Researcher: The target is a type II toxin-antitoxin system VapC family toxin from Cyanobacteriota: MTSSPQAHRRRNGPRDPGRRVISLPPYVDTCILLSLLVGDHGFTAAETWLSKQDKQPIWISHWVLLELAGVISRNQRRGDFSAVFAVNLRNELEEFRSQTLSLIEPRANHFMQARRWLDHHDALKLRSGDALHLAIAKHQNLKLITADRQLANAAEFVGCPFELI

The starting minibinder is: SIEFFREAREEARSLFLDWKDGDKEVEKIIRGWELDDQEYLYDRVKHAIRFKYPELEKPVLEFLALIKMLIEDKKAEVAAQ

Modeller: Every structure and binding outcome here is computed rather than measured.

Researcher: Which way does binding move with the binder edits isoleucine 2 to leucine and phenylalanine 51 to alanine?

Modeller: Predicted binding improves greatly, making this the working design. Binder Leu2 keeps target Glu47 and trades Leu50 for Ser51, while binder Ala51 still meets target Asp40 and His41, suggesting a ring is unnecessary there. Binder Arg9 shifts its hydrogen bonding from the backbone of target Gly39 to that of Leu36 and Leu37. Neither edit can be credited alone.

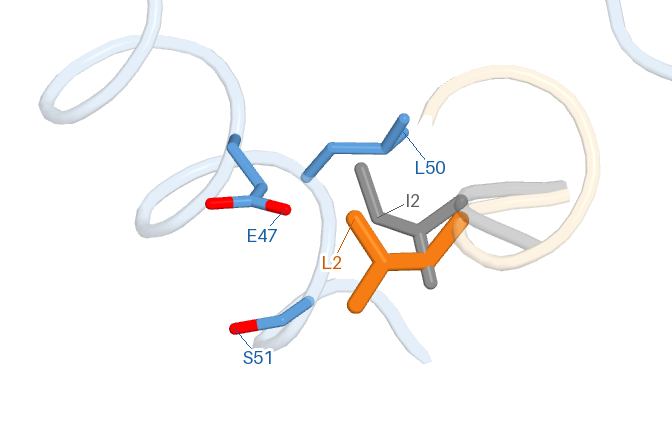
Isoleucine 2 to leucine, with the old side chain gray, the new one orange, and target Glu47, Leu50 and Ser51 blue. Only one of the repeated predictions is pictured each time, with dashes for its possible hydrogen bonds; only those that persist from model to model count as bonds in the text.

Researcher: True or false: arginine 9 to threonine would outperform the working design.

Modeller: False, it is predicted to do far worse. Binder Arg9 hydrogen-bonds to the target backbone and rests against target Phe43. Threonine holds no lasting contact, probably because it is too short.

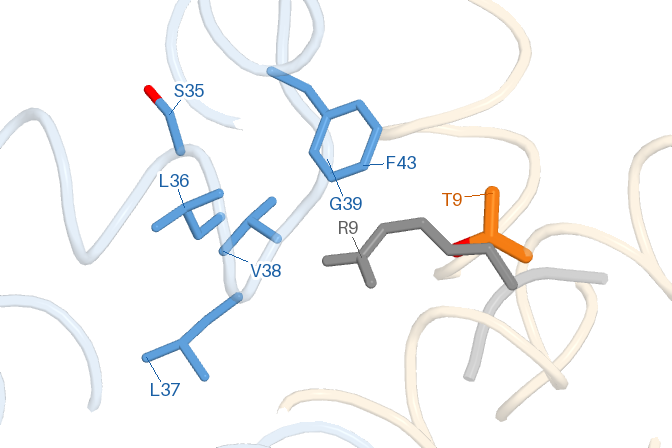
Arginine 9 to threonine, beside target Leu36, Leu37 and Phe43.

Researcher: Tell me if tyrosine 40 to leucine compromises binding.

Modeller: It doesn't; it strengthens predicted binding and is kept. Binder Leu40 retains the packing against target Phe85 and Asn88 but gives up tyrosine's hydrogen bond to Glu92. Binder Arg44 also loses its bonds to the target backbone. Nonpolar packing seems sufficient at position 40, though the contacts don't explain the gain.

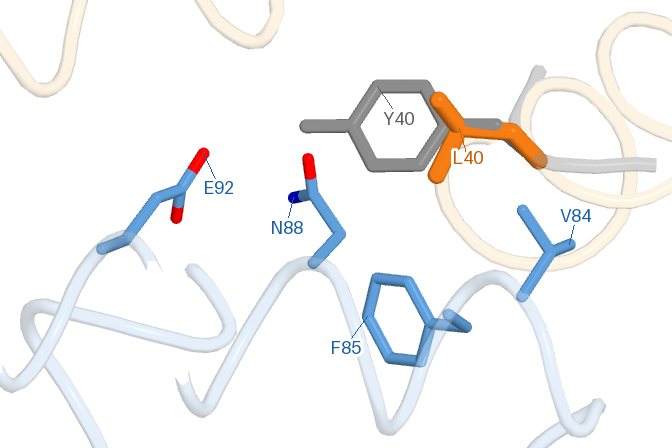
Tyrosine 40 to leucine, near target Phe85, Asn88 and Glu92.

Researcher: Where does phenylalanine 5 to isoleucine stand relative to the working design?

Modeller: Behind it in predicted binding. Binder Phe5 nestles among target Leu36, Leu37, Phe43 and Phe96, whereas isoleucine reaches only Leu37 and Glu92, and binder Arg44 loses its salt bridge to target Glu92. The smaller, branched side chain probably fills this hydrophobic patch less well.

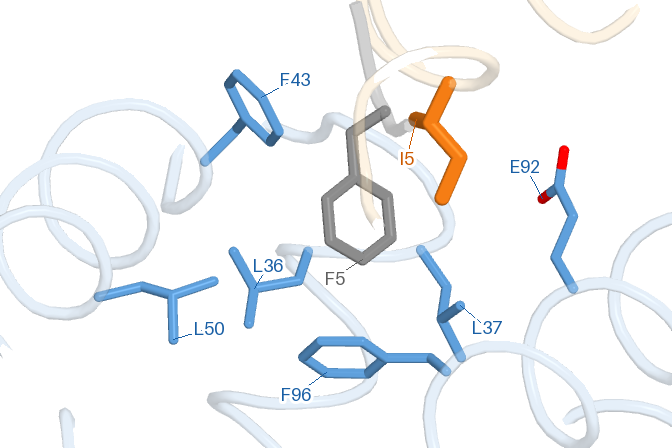
Phenylalanine 5 to isoleucine, among target Leu36, Leu37, Phe43 and Phe96.

Researcher: How does binding change with alanine 8 to lysine plus histidine 47 to arginine?

Modeller: It is predicted to deteriorate sharply. Binder Ala8 only grazes target Glu92, while binder His47 lies against target Val38, Phe81 and Phe85 and bonds to the backbone of Asp80. Long, charged replacements may not fit, but this design cannot be placed reliably, so the cause stays open.

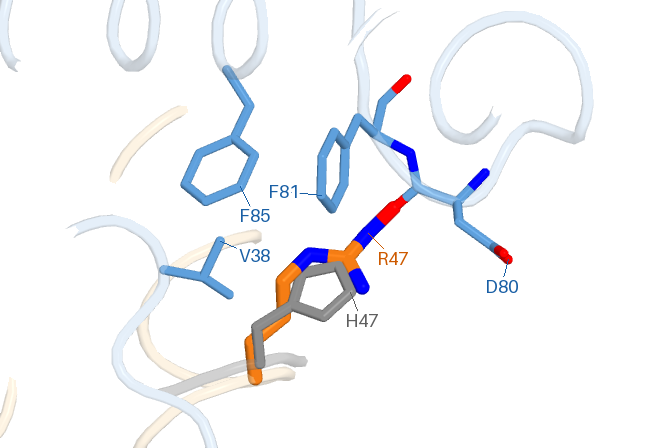
Histidine 47 to arginine, with target Val38, Asp80, Phe81 and Phe85.

Researcher: True or false: glutamate 39 to isoleucine would beat the working design.

Modeller: True, it is expected to bind better, and the edit carries forward. Binder Glu39 hardly reaches target Ser82 and Val84, whereas isoleucine settles against Val84. A nonpolar neighbour plausibly suits that valine better than a charged one.

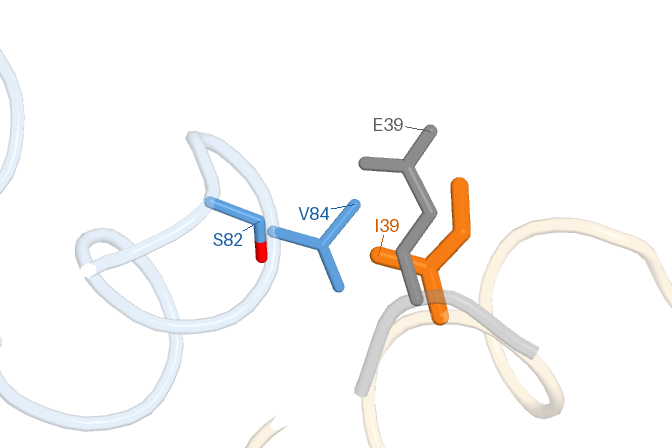
Glutamate 39 to isoleucine, beside target Ser82 and Val84.

Researcher: Does arginine 6 to lysine compromise binding?

Modeller: No, predicted binding is about the same, and the working design keeps arginine. Binder Arg6 forms a salt bridge with target Glu47, which lysine merely brushes. That bridge may contribute little, or a nearby positive charge may suffice.

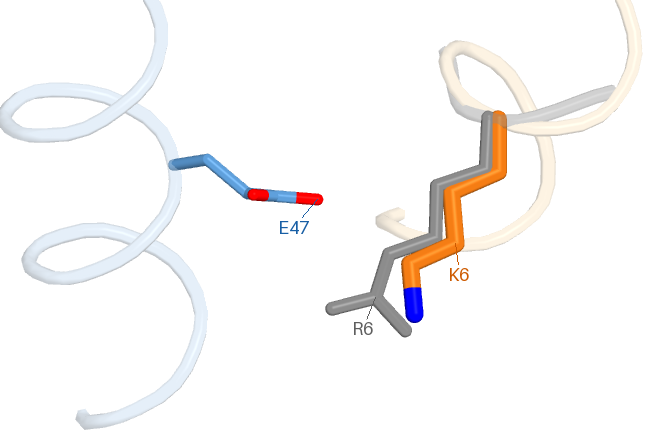
Arginine 6 to lysine, next to target Glu47.

Researcher: Where do phenylalanine 4 to proline and alanine 51 to leucine leave the design?

Modeller: Far behind in modelled binding. Binder Pro4 loses phenylalanine's packing against target Glu92 and Glu95, and binder Leu51 leaves target Asp40 and only skims His41. Proline may disturb the first helix and leucine may be an awkward fit, but their effects cannot be separated.

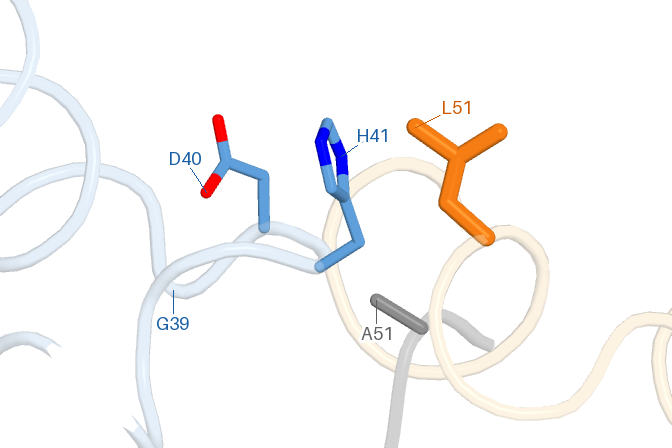
Alanine 51 to leucine, near target Gly39, Asp40 and His41.

Researcher: Which way does binding go with arginine 6 to glutamate and isoleucine 39 to proline?

Modeller: Steeply downward in the prediction, with no dependable bound structure. Binder Glu6 could repel target Glu47, arginine's former partner. Binder Pro39 could distort the third helix where isoleucine meets target Val84. Either or both may be responsible.

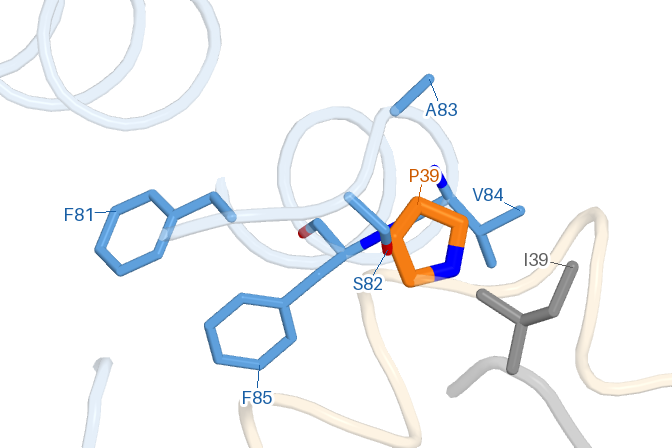
Isoleucine 39 to proline, laid onto the working design's pose near target Ser82, Val84 and Phe85.

Researcher: True or false: aspartate 43 to tryptophan with alanine 51 to serine would outperform the working design.

Modeller: False, computed binding is much weaker, and the binder's placement is uncertain. Binder Asp43 hydrogen-bonds to both backbone and side chain of target Ser82, which bulky tryptophan is unlikely to reproduce. Serine adds a hydroxyl where binder Ala51 meets target Asp40 and His41, and may share the blame.

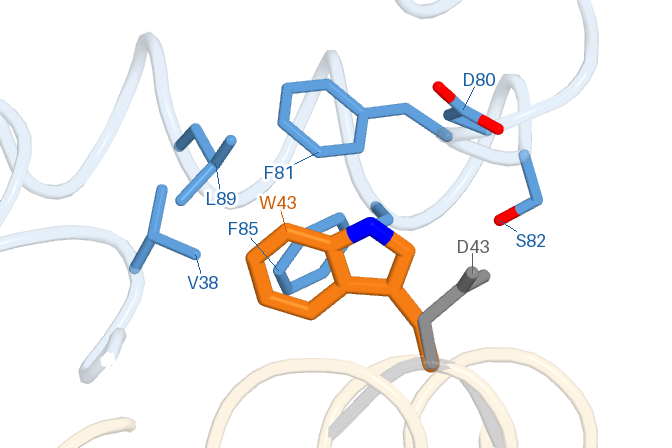
Aspartate 43 to tryptophan, laid onto the working design's pose beside target Phe81, Ser82 and Phe85.

Researcher: Tell me if combining leucine 2 to isoleucine, arginine 6 to glycine and histidine 47 to phenylalanine compromises binding.

Modeller: Yes, predicted binding suffers badly. Binder Ile2 loses target Leu50, and binder Gly6 loses the bridge to target Glu47. Binder Phe47 still sits against target Val38, Phe81 and Phe85, but lacks histidine's ring nitrogen for bonding to the Asp80 backbone. Any of these losses could matter.

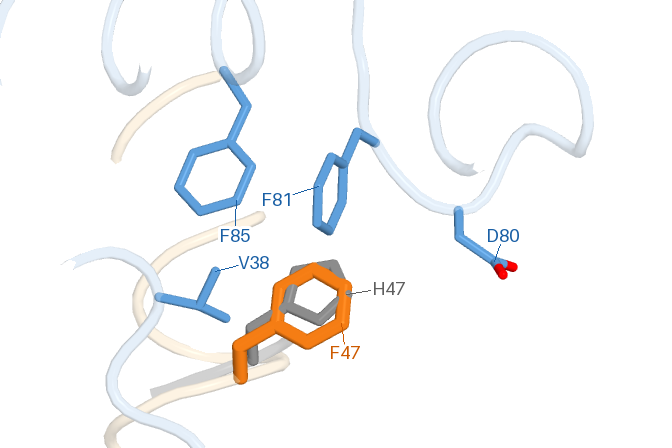
Histidine 47 to phenylalanine, among target Val38, Asp80, Phe81 and Phe85.

Researcher: Where does phenylalanine 5 to tyrosine stand?

Modeller: Far behind the working design in predicted binding. Binder Tyr5 gains a hydrogen bond to the backbone of target Phe96 but loses Leu36, Phe43 and Leu50. Accommodating the hydroxyl probably draws the ring away from its hydrophobic partners.

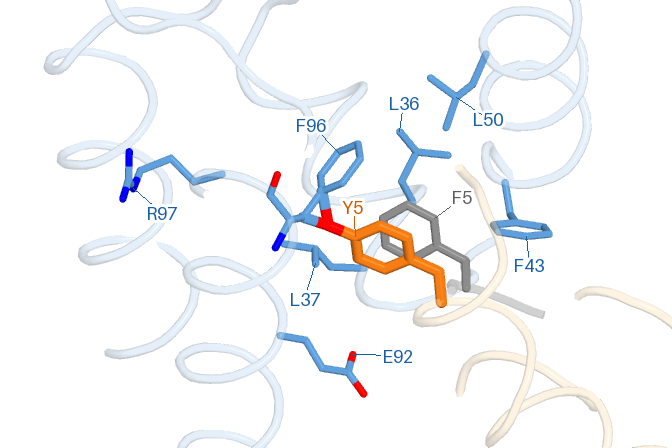
Phenylalanine 5 to tyrosine, with target Leu36, Leu37, Phe43, Leu50 and Phe96.

Researcher: In which direction does aspartate 36 to methionine move binding?

Modeller: Predicted binding deteriorates. Both side chains at binder position 36 lie against target Val84, so the contacts offer no explanation.

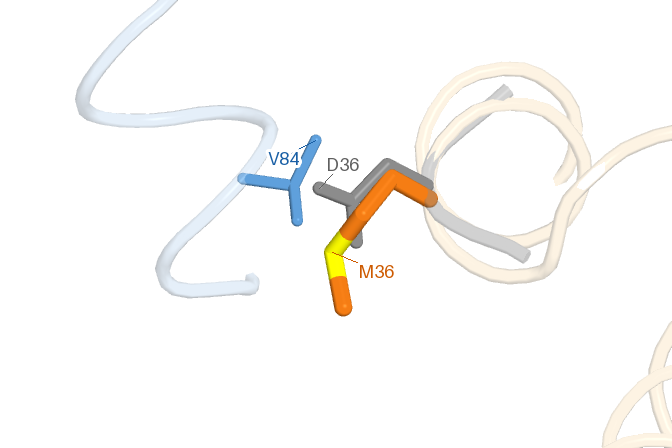
Aspartate 36 to methionine, beside target Val84.

Researcher: True or false: phenylalanine 5 to methionine, arginine 44 to valine and glutamate 62 to lysine together would beat the working design.

Modeller: True, predicted binding improves, and all three are kept. Binder Met5 leaves phenylalanine's hydrophobic patch for target Phe85 and Glu92. Binder Val44 gives up arginine's bonds to target Asn88 and Glu92, while binder position 62 has no stable contact before or after.

The binder's N-terminus rearranges: its Leu2 reaches target Phe96, its Ser1 backbone bonds to target Gln99, and its Glu3 and Met5 backbones bond to target Glu92. Removing arginine may free that glutamate for the helix's opening turn, but no edit is isolated.

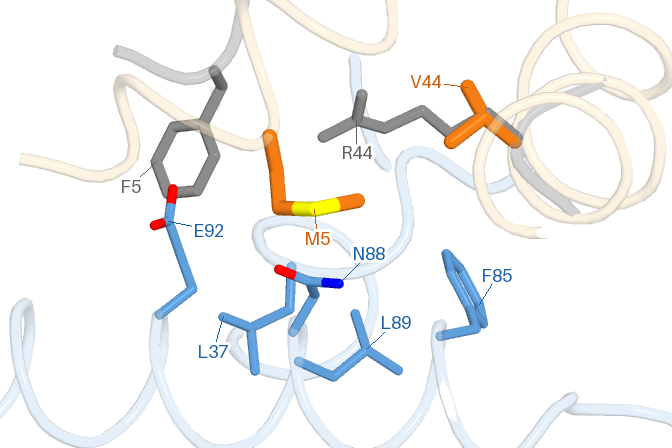
Phenylalanine 5 to methionine and arginine 44 to valine, with the old binder laid onto the new pose near target Phe85, Asn88 and Glu92.

Researcher: Do aspartate 36 to leucine and lysine 46 to arginine compromise binding?

Modeller: Yes, severely, according to the prediction. In the working design, binder Asp36 touches target Val84 and binder Lys46 bonds to the backbone of target Asp80. The edited design yields no trustworthy placement to show what goes amiss.

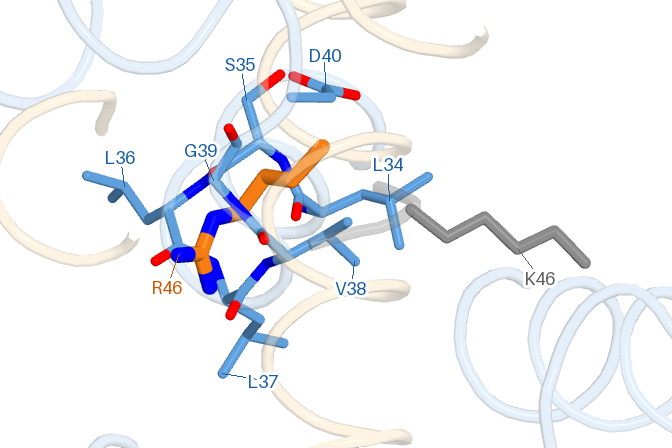
Lysine 46 to arginine, laid onto the working design's pose, with target Leu37, Val38, Gly39 and Asp40.

Researcher: Which design is best overall?

Modeller: The one carrying Leu2, Met5, Ile39, Leu40, Val44, Ala51 and Lys62, predicted to bind far better than the start through a confidently modelled interface: SLEFMREAREEARSLFLDWKDGDKEVEKIIRGWELDDQILLYDVVKHAIRAKYPELEKPVLKFLALIKMLIEDKKAEVAAQ

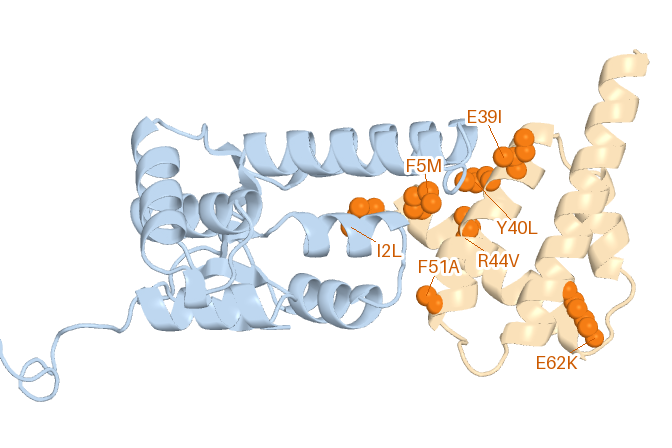
The whole final complex, with the target pale blue, the binder pale orange, and side chains that differ from the start as orange spheres.

Researcher: What does this target want from a binder?

Modeller: The predictions favor aliphatic side chains at binder positions 39 and 40, against target Val84 and Phe85, and polar groups that reach the target's backbone. Binder Arg9, bonding to target Leu37, is the clearest case. Binder Asp43 serves target Ser82, and binder Lys46 and His47 serve target Asp80, though these three change only alongside other edits. The same caution applies to the small binder Ala51 beside target Asp40 and His41.

Target Leu36 and Phe96 appear to want hydrophobic cover, from binder Phe5 or, in the rearranged design with Met5 and Val44, from binder Leu2.

In the binder, the predictions argue against threonine at 9, isoleucine or tyrosine at 5, and methionine in place of Asp36. More tentatively, they disfavor prolines in the contacting helices and larger replacements at 43, 46 and 47.